# Strand pairing and side-chain packing on an S1 motif protein

An exposed β-strand offers hydrogen bonds to almost any backbone, so a binder must get its specificity from side chains that fit the surrounding patchwork of charge and grease. The S1 motif domain-containing protein from Actinocorallia posed this problem to a 63-residue minibinder. All structures and binding effects here were computed, not measured.

Target: MQRFEVESLALLPGQRVQAKVLSHEPWGLMTSIEGYEHLGSSIDLFQQGAPPPSHEQWPELYPVGSAIDAVVMRISREHAPAWVRLSIRPEELQAFRVMCDFCLKSTILSPGGDGLVLDIRSNDGAGATTVIAHRECLVERVSPGSVGQQARIRKVGRP

Starting binder: PPVKRSETVKIYDANGNVYEMIVDYYEIDGEPYITSVTVFVDNIEDLDEVLKILASALKLLKQ

Predicted structure:
């Protein structure tokens, strides 16, 4: 285990970072992550859930040399340097501190993320609890056959 | 652009018990991405059984 590999593996999906804008590209921003400058990184502005501002506005909104608060979405290690895909979508920025209740690793609760919020409420109003889970952790930890094979779903009140 | 939606469904277990579930999701380019699920139960202390029902329902909704 090399020291360099440990540092790149320490960066995790859901972690918030400061991304310095290096250049504007037709699709978004090339960036450098503070503290992880040995990694490549980028923000795809067309994949942030809403249409991006016009390219004419990017120099004002995302000045080269400025830092942007972003969240790590995924890390691709197929080539050197490892490449980090970042998001500046507000919902994703808010989600980075929430741990899965099953595996105790961080989740991404935004759309397209790997986590879910499970609100469990009593019918009589006596209590409520919230469970945070990776989709896969929830599915993997539930025994097949007891309820799932015979569960039926019927939409209520929807045309 | 992403569209936020909420749907209410009923889940029937093998014993005929009925659970109401509210599914919140975004629709991005025609694909649904579930972000939260709310379920109402008679006894919240039966959390393990409720989680089994939820997990089974989520598998069905992936269809």
């Amino acid at each position: 285990m090399q020291r360099f590999e440990v540092e790149s593996l320490a960066l995790l999906p859901g972690q918030r970072v400061q991304a310095k804008v290096l250049s504007h590209e037709p699709w978004g921003l090339m960036t450098s992550i503070e503290g992880y400058e040995h990694l490549g990184s980028s923000i795809d502005l067309f994949q942030q859930g809403a249409p991006p501002p016009s390219h004419e506005q990017w120099p004002e909104l995302y000045p080269v040399g400025s830092a942007i608060d972003a969240v790590v979405m995924r890390i691709s290690r197929e080539h050197a340097p490892a490449w980090v895909r970042l998001s500046i979508r507000p919902e994703e920025l808010q989600a980075f501190r929430v741990m899965c209740d099953f595996c105790l690793k961080s989740t991404i609760l935004s759309p397209g993320g790997d986590g879910l919020v499970l609100d469990i409420r009593s019918n009589d109003g006596a209590g409520a609890t919230t469970v945070i889970a990776h989709r896969e952790c929830l599915v993997e930890r539930v025994s097949p056959g007891s309820v799932g094979q015979q569960a039926r779903i019927r939409k209520v009140g929807r045309p | 652009p992403p569209v936020k939606r909420s749907e209410t469904v009923k889940i029937y277990d093998a014993n005929g018990n009925v659970y109401e579930m509210i599914v919140d999701y975004y629709e991005i380019d025609g694909e649904p991405y579930i972000t939260s699920v709310t379920v109402f139960v008679d006894n919240i202390e039966d959390l393990d059984e409720v989680l089994k029902i939820l997990a089974s329902a989520l598998k069905l909704l992936k269809q």

The binder's first and third strands paired with target segments R152–V156 and V117–N123, while its helix covered nonpolar side chains. Each round applied swaps to the working design, the best binder so far.

## The strands and the neighbouring helix

Round 1 made Y26W in the second strand, where tyrosine lay against target P111. With it, the predicted complex was tighter, and the swap was kept. Tryptophan met the same proline, perhaps covering it better with its broader ring.

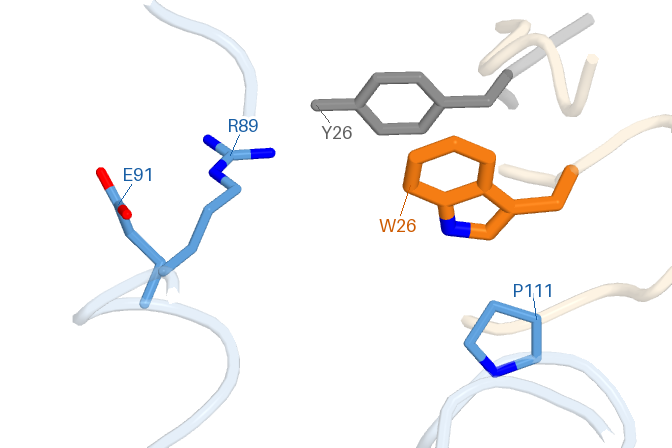
Y26W near target R89, E91 and P111, with the old side chain gray, the new one orange and target residues blue. Dashes in these pictures mark polar contacts in a single prediction; the text counts only contacts that most of the models share.

Round 2 combined P1V, I34L and L51A. P1 had no steady contact, I34 met target L116 and R135, and helical L51 touched target F102 and L138. Introducing them lowered predicted binding. No reliable pose emerged, leaving lost nonpolar bulk at 51 only a suspect.

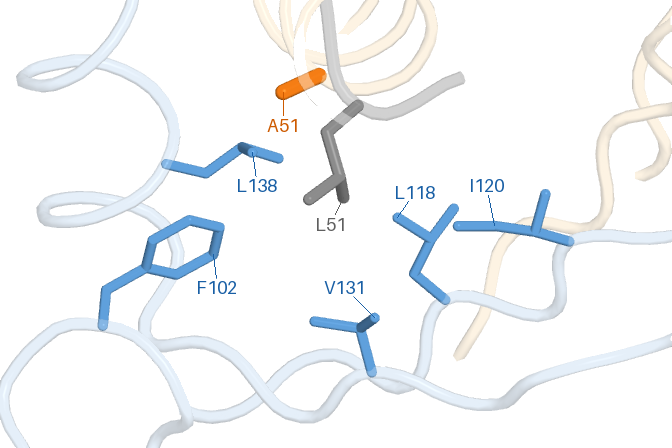
L51A beside target F102, L118 and L138.

Round 3 paired V9Y, at a contact with target I153, and Y33N, beside target P111 and G112. Together they improved predicted affinity and were adopted. Y9 stretched along target I153–K155, N33 only grazed G112, and binder E7 regained a salt bridge to K155 lost in round 1. Neither swap could claim the gain alone.

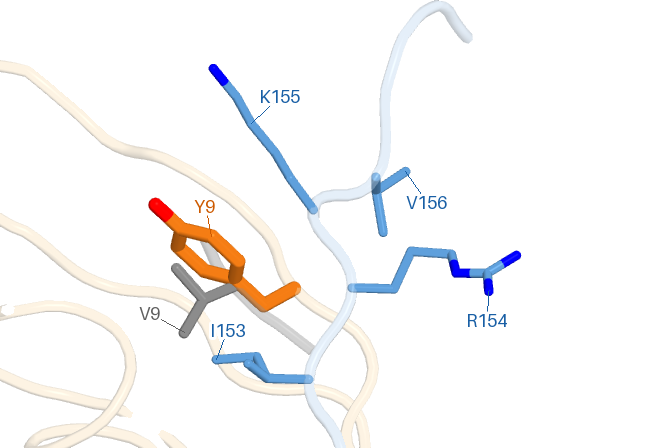
V9Y beside target I153–V156.

Round 4 tried A14S, I28K and L51R, whose original residues respectively brushed target Q149, rested on P111, and met F102 and V131. Predicted binding went down. S14 gained a backbone hydrogen bond to target Q150, but K28 left the proline and R51 merely skimmed V142. Charges probably suited these nonpolar patches poorly.

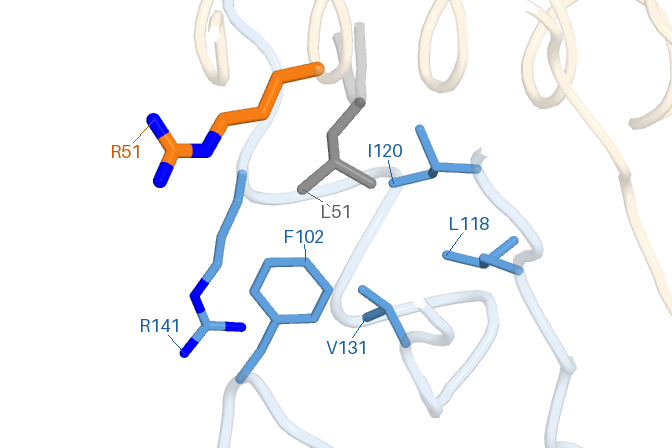
L51R among target F102, V131 and R141.

Round 5 made Y9V and F40V, removing rings from target I153–K155 and R121 respectively. The variant was predicted to bind far worse than the working design. Without a dependable pose, contacts could not say which swap mattered.

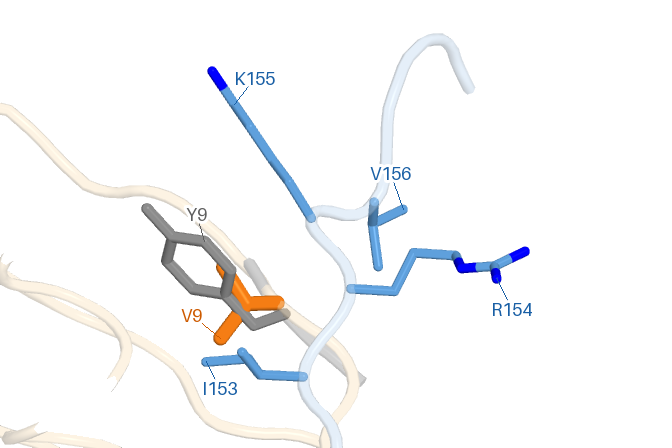
Y9V beside target I153–V156, with the variant laid onto the earlier pose.

## The paired strands and their flanks

Round 6 brought T35N, S36A and F40Y to the third strand. T35 paired with the backbone of target V117, S36 leaned on that valine, and F40 lay against target R121. The set was a predicted gain and was carried forward. N35 added a hydrogen bond to the target's L109 backbone, Y40 added one to R121, and A36 made only light contact. Binder K4 also reached target A10 and L12. The added polar bonds plausibly helped together.

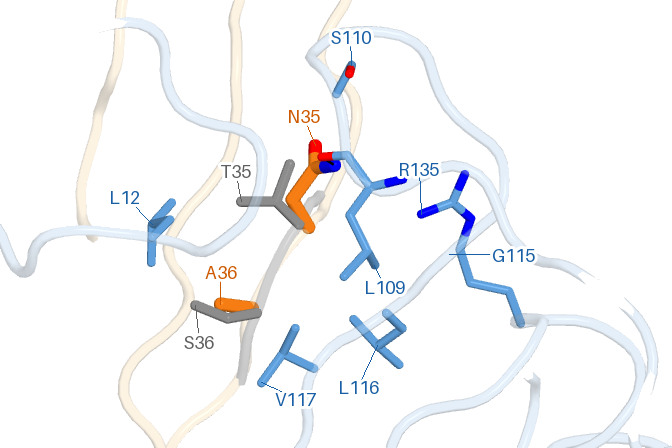
T35N and S36A near target L12, L109 and V117, with the old binder laid onto the new pose.

Round 7 introduced Y9W, N33T and D42I. Y9 lay on target R154 and K155, N33 hydrogen-bonded to the target's G113 backbone, and D42 to target N123. The modelled complex became much weaker. Its pose was uncertain, though losing polar partners for G113 and N123 may have contributed.

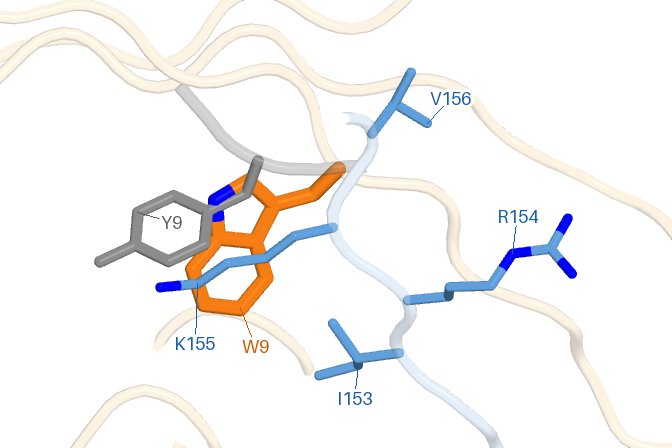
Y9W beside target I153–V156.

Round 8 tested V37A alone, where valine paired with target V117 and D119 and packed against L118. The swap sharply lowered predicted binding. Backbone pairing survived, but the L118 contact vanished, as did the target contacts of binder P2 and K4. Pairing apparently needed nonpolar support.

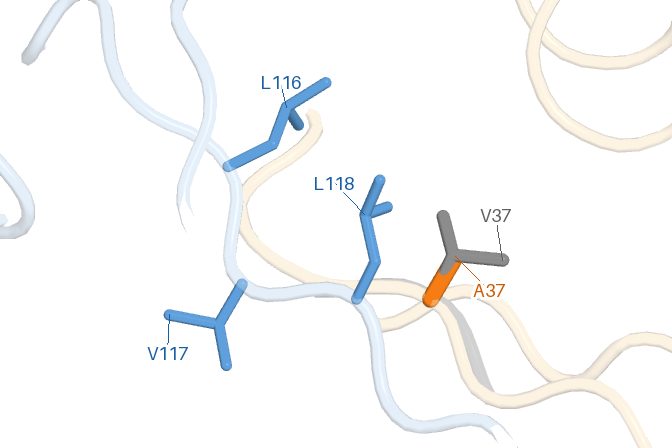
V37A beside target L116, V117 and L118.

Round 9 combined E7R, T38D and L54I. E7 formed a salt bridge with target K155, T38 touched target D119 and R121, and L54 grazed target I120. Predicted affinity was severely compromised, and no trustworthy pose remained. Like charges facing K155 and D119 offered a plausible, untested explanation.

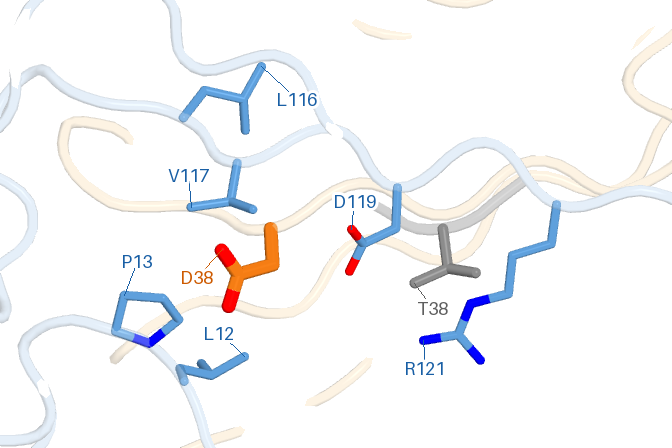
T38D near target D119 and R121, with the variant laid onto the earlier pose.

## The helix face and adjoining strands

Round 10 made D42P, L47E and L60H, replacing a hydrogen-bond partner of target N123 and leucines against target I120 and I153. Predicted binding fell steeply. The pose was unresolved, but polar groups may have been costly beside those isoleucines.

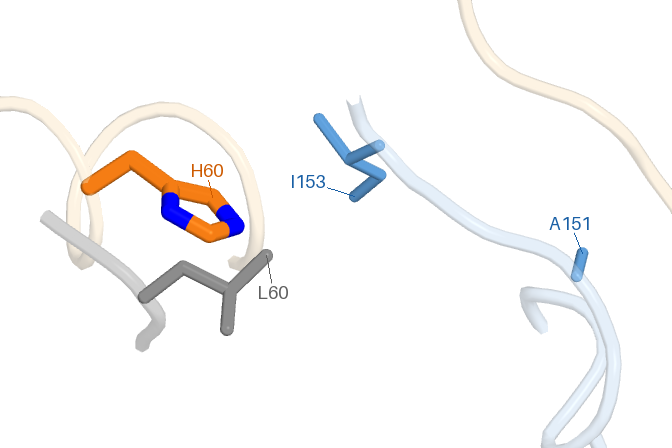
L60H beside target A151 and I153.

Round 11 tried K10L, L54V and K59R. K10 paired with target R154 and touched V156, L54 brushed target I120, and K59 rested on target V139. This variant was predicted to bind better and became the working design. L10 preserved the lysine's contacts, V54 settled against target L118, and R59 hydrogen-bonded to the target backbone at V139 and V142. Arginine's several donors suit backbone carbonyls, although its share of the gain was not isolated.

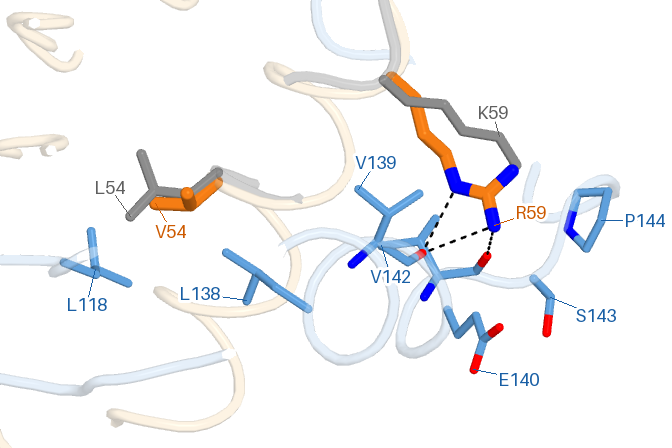
K59R and L54V near target L118, V139 and V142.

Round 12 paired K4F with N35Y. K4 packed on target L9 and L12 and hydrogen-bonded to A10, Q15 and Y36, while the N35 side chain reached the target backbone at P13 and L109. The pair was a predicted loss. F4 had no steady contact, and Y35 traded L109 for Q15. Dismantling the lysine's polar network was a likely cost.

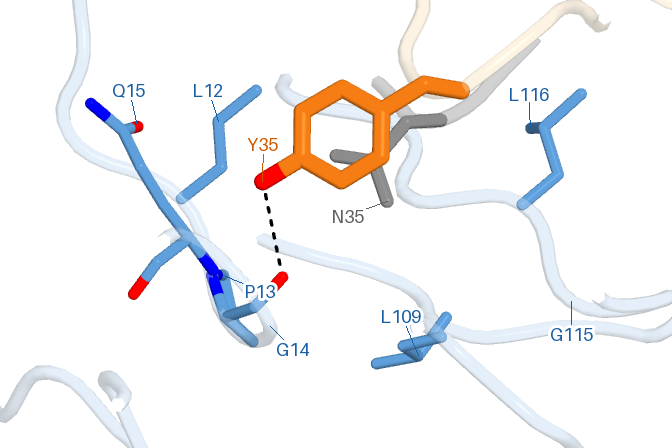
N35Y near target P13, Q15 and L109.

Round 13 combined V37A, E49T and L51N. V37 packed on target L118, E49 had no stable partner, and L51 met target F102. With these swaps, the modelled complex was weaker. A37 again lost L118, T49 stayed unengaged, and N51 only skimmed its nonpolar neighbours. Poorer packing probably contributed, though V37A had already been harmful alone.

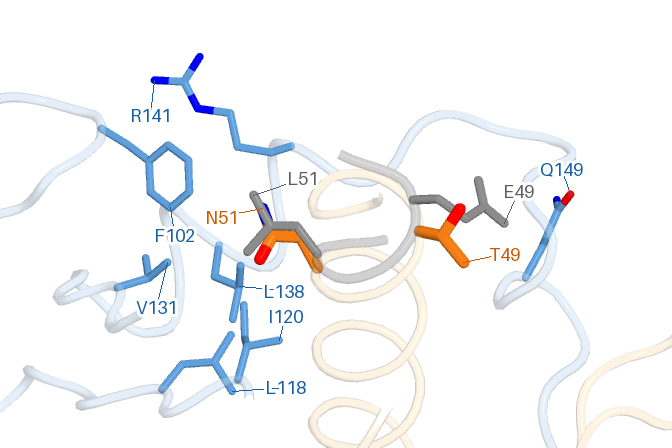
L51N and E49T with target F102, L118 and R141.

## Along the edges of the sheet

Round 14 made Y9V alone, removing the ring from target I153–K155. The swap left predicted binding essentially intact, and the working design stood. Valine only brushed R154 and K155, so the ring seemed dispensable here. That cast suspicion on F40V in round 5, albeit in a different background.

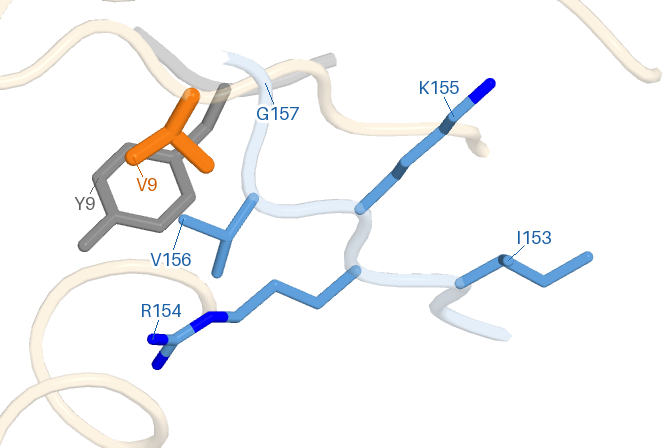
Y9V beside target I153–G157.

Round 15 joined S6V, at a glancing contact with target L9, to L47P, which lightly touched target I120 and T129. Predicted affinity was badly compromised. V6 made no steady contact, P47 kept the light ones, and binder P2 and K4 lost contacts. Proline may have distorted the helix, which the contacts alone could not establish.

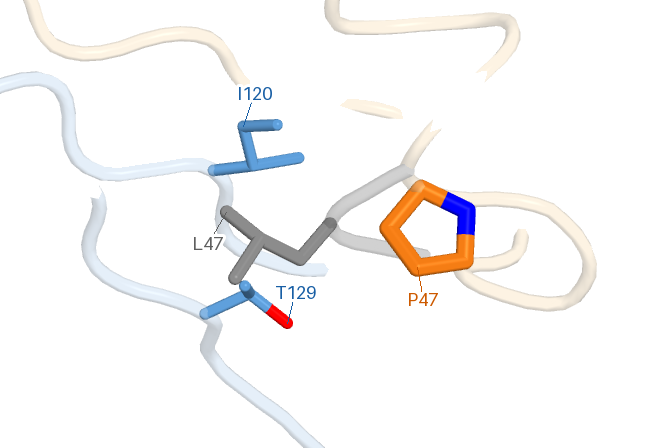
L47P beside target I120 and T129.

Round 16 made W26Y, N35T and V39I. W26 covered target L12, Q15 and P111, N35 reached the target backbone at P13 and L109, and V39 paired with target D119 and R121. Predicted binding dropped. Y26 retained only P111, T35 only its V117 pairing, and binder K4 lost contacts. These losses apparently outweighed new packing between I39 and target I120.

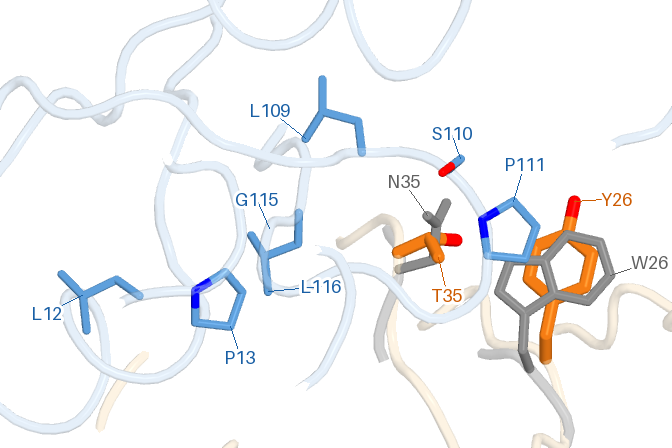
N35T and W26Y near target L12, P13, L109 and P111.

Round 17 combined A36S, Y40V and R59K. A36 grazed target L12, L116 and V117, Y40 packed on and hydrogen-bonded to target R121, and R59 gripped target V139 and V142. The variant was predicted to bind far worse. S36 touched V117, V40 shifted to target N123, and K59 had no steady partner. Losing the contacts of both Y40 and R59 probably mattered most.

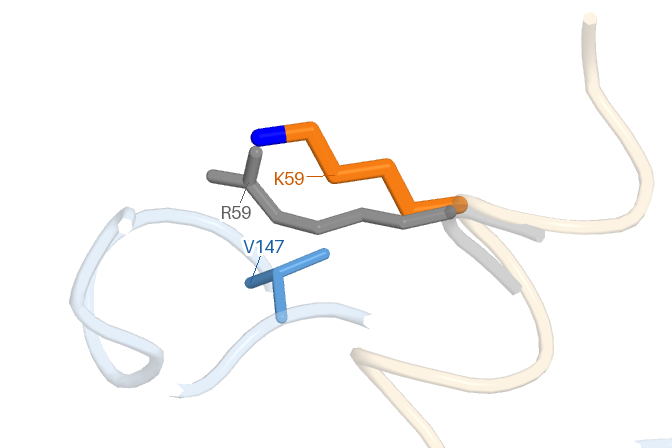
R59K near target V147, with the old binder laid onto the new pose.

## The assembled interface

The best design came from round 11 and carried V9Y, K10L, Y26W, Y33N, T35N, S36A, F40Y, L54V and K59R. It was predicted, with a confidently modelled interface, to bind far better than the starting binder.

Final binder: PPVKRSETYLIYDANGNVYEMIVDYWEIDGEPNINAVTVYVDNIEDLDEVLKIVASALRLLKQ

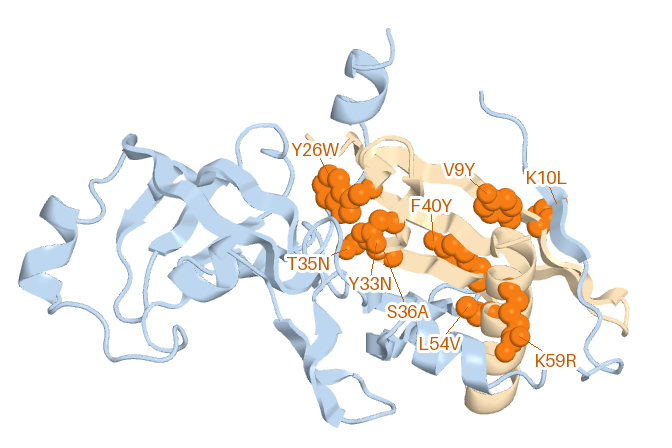
The final complex, with the target pale blue, the binder pale orange and changed side chains as orange spheres.

The predictions favored backbone pairing on both target strands, supported by fitted side chains. Single swaps gave the firmest evidence: valine over alanine at binder position 37, against target L118, and tryptophan over tyrosine at 26, against target P111. Position 9 accepted tyrosine or valine in the refined design.

Grouped swaps more tentatively favored nonpolar binder residues at 28, 47, 51, 54 and 60, and an aromatic ring at 40 against target R121. They also favored polar partners: binder K4 for the target's A10–Q15 region, N33 and N35 for loop backbone, E7 for K155, D42 for N123, and R59 for V139 and V142. The predictions argued against shrinking packed anchors, placing charges on nonpolar patches or opposite like charges, and putting proline in the helix.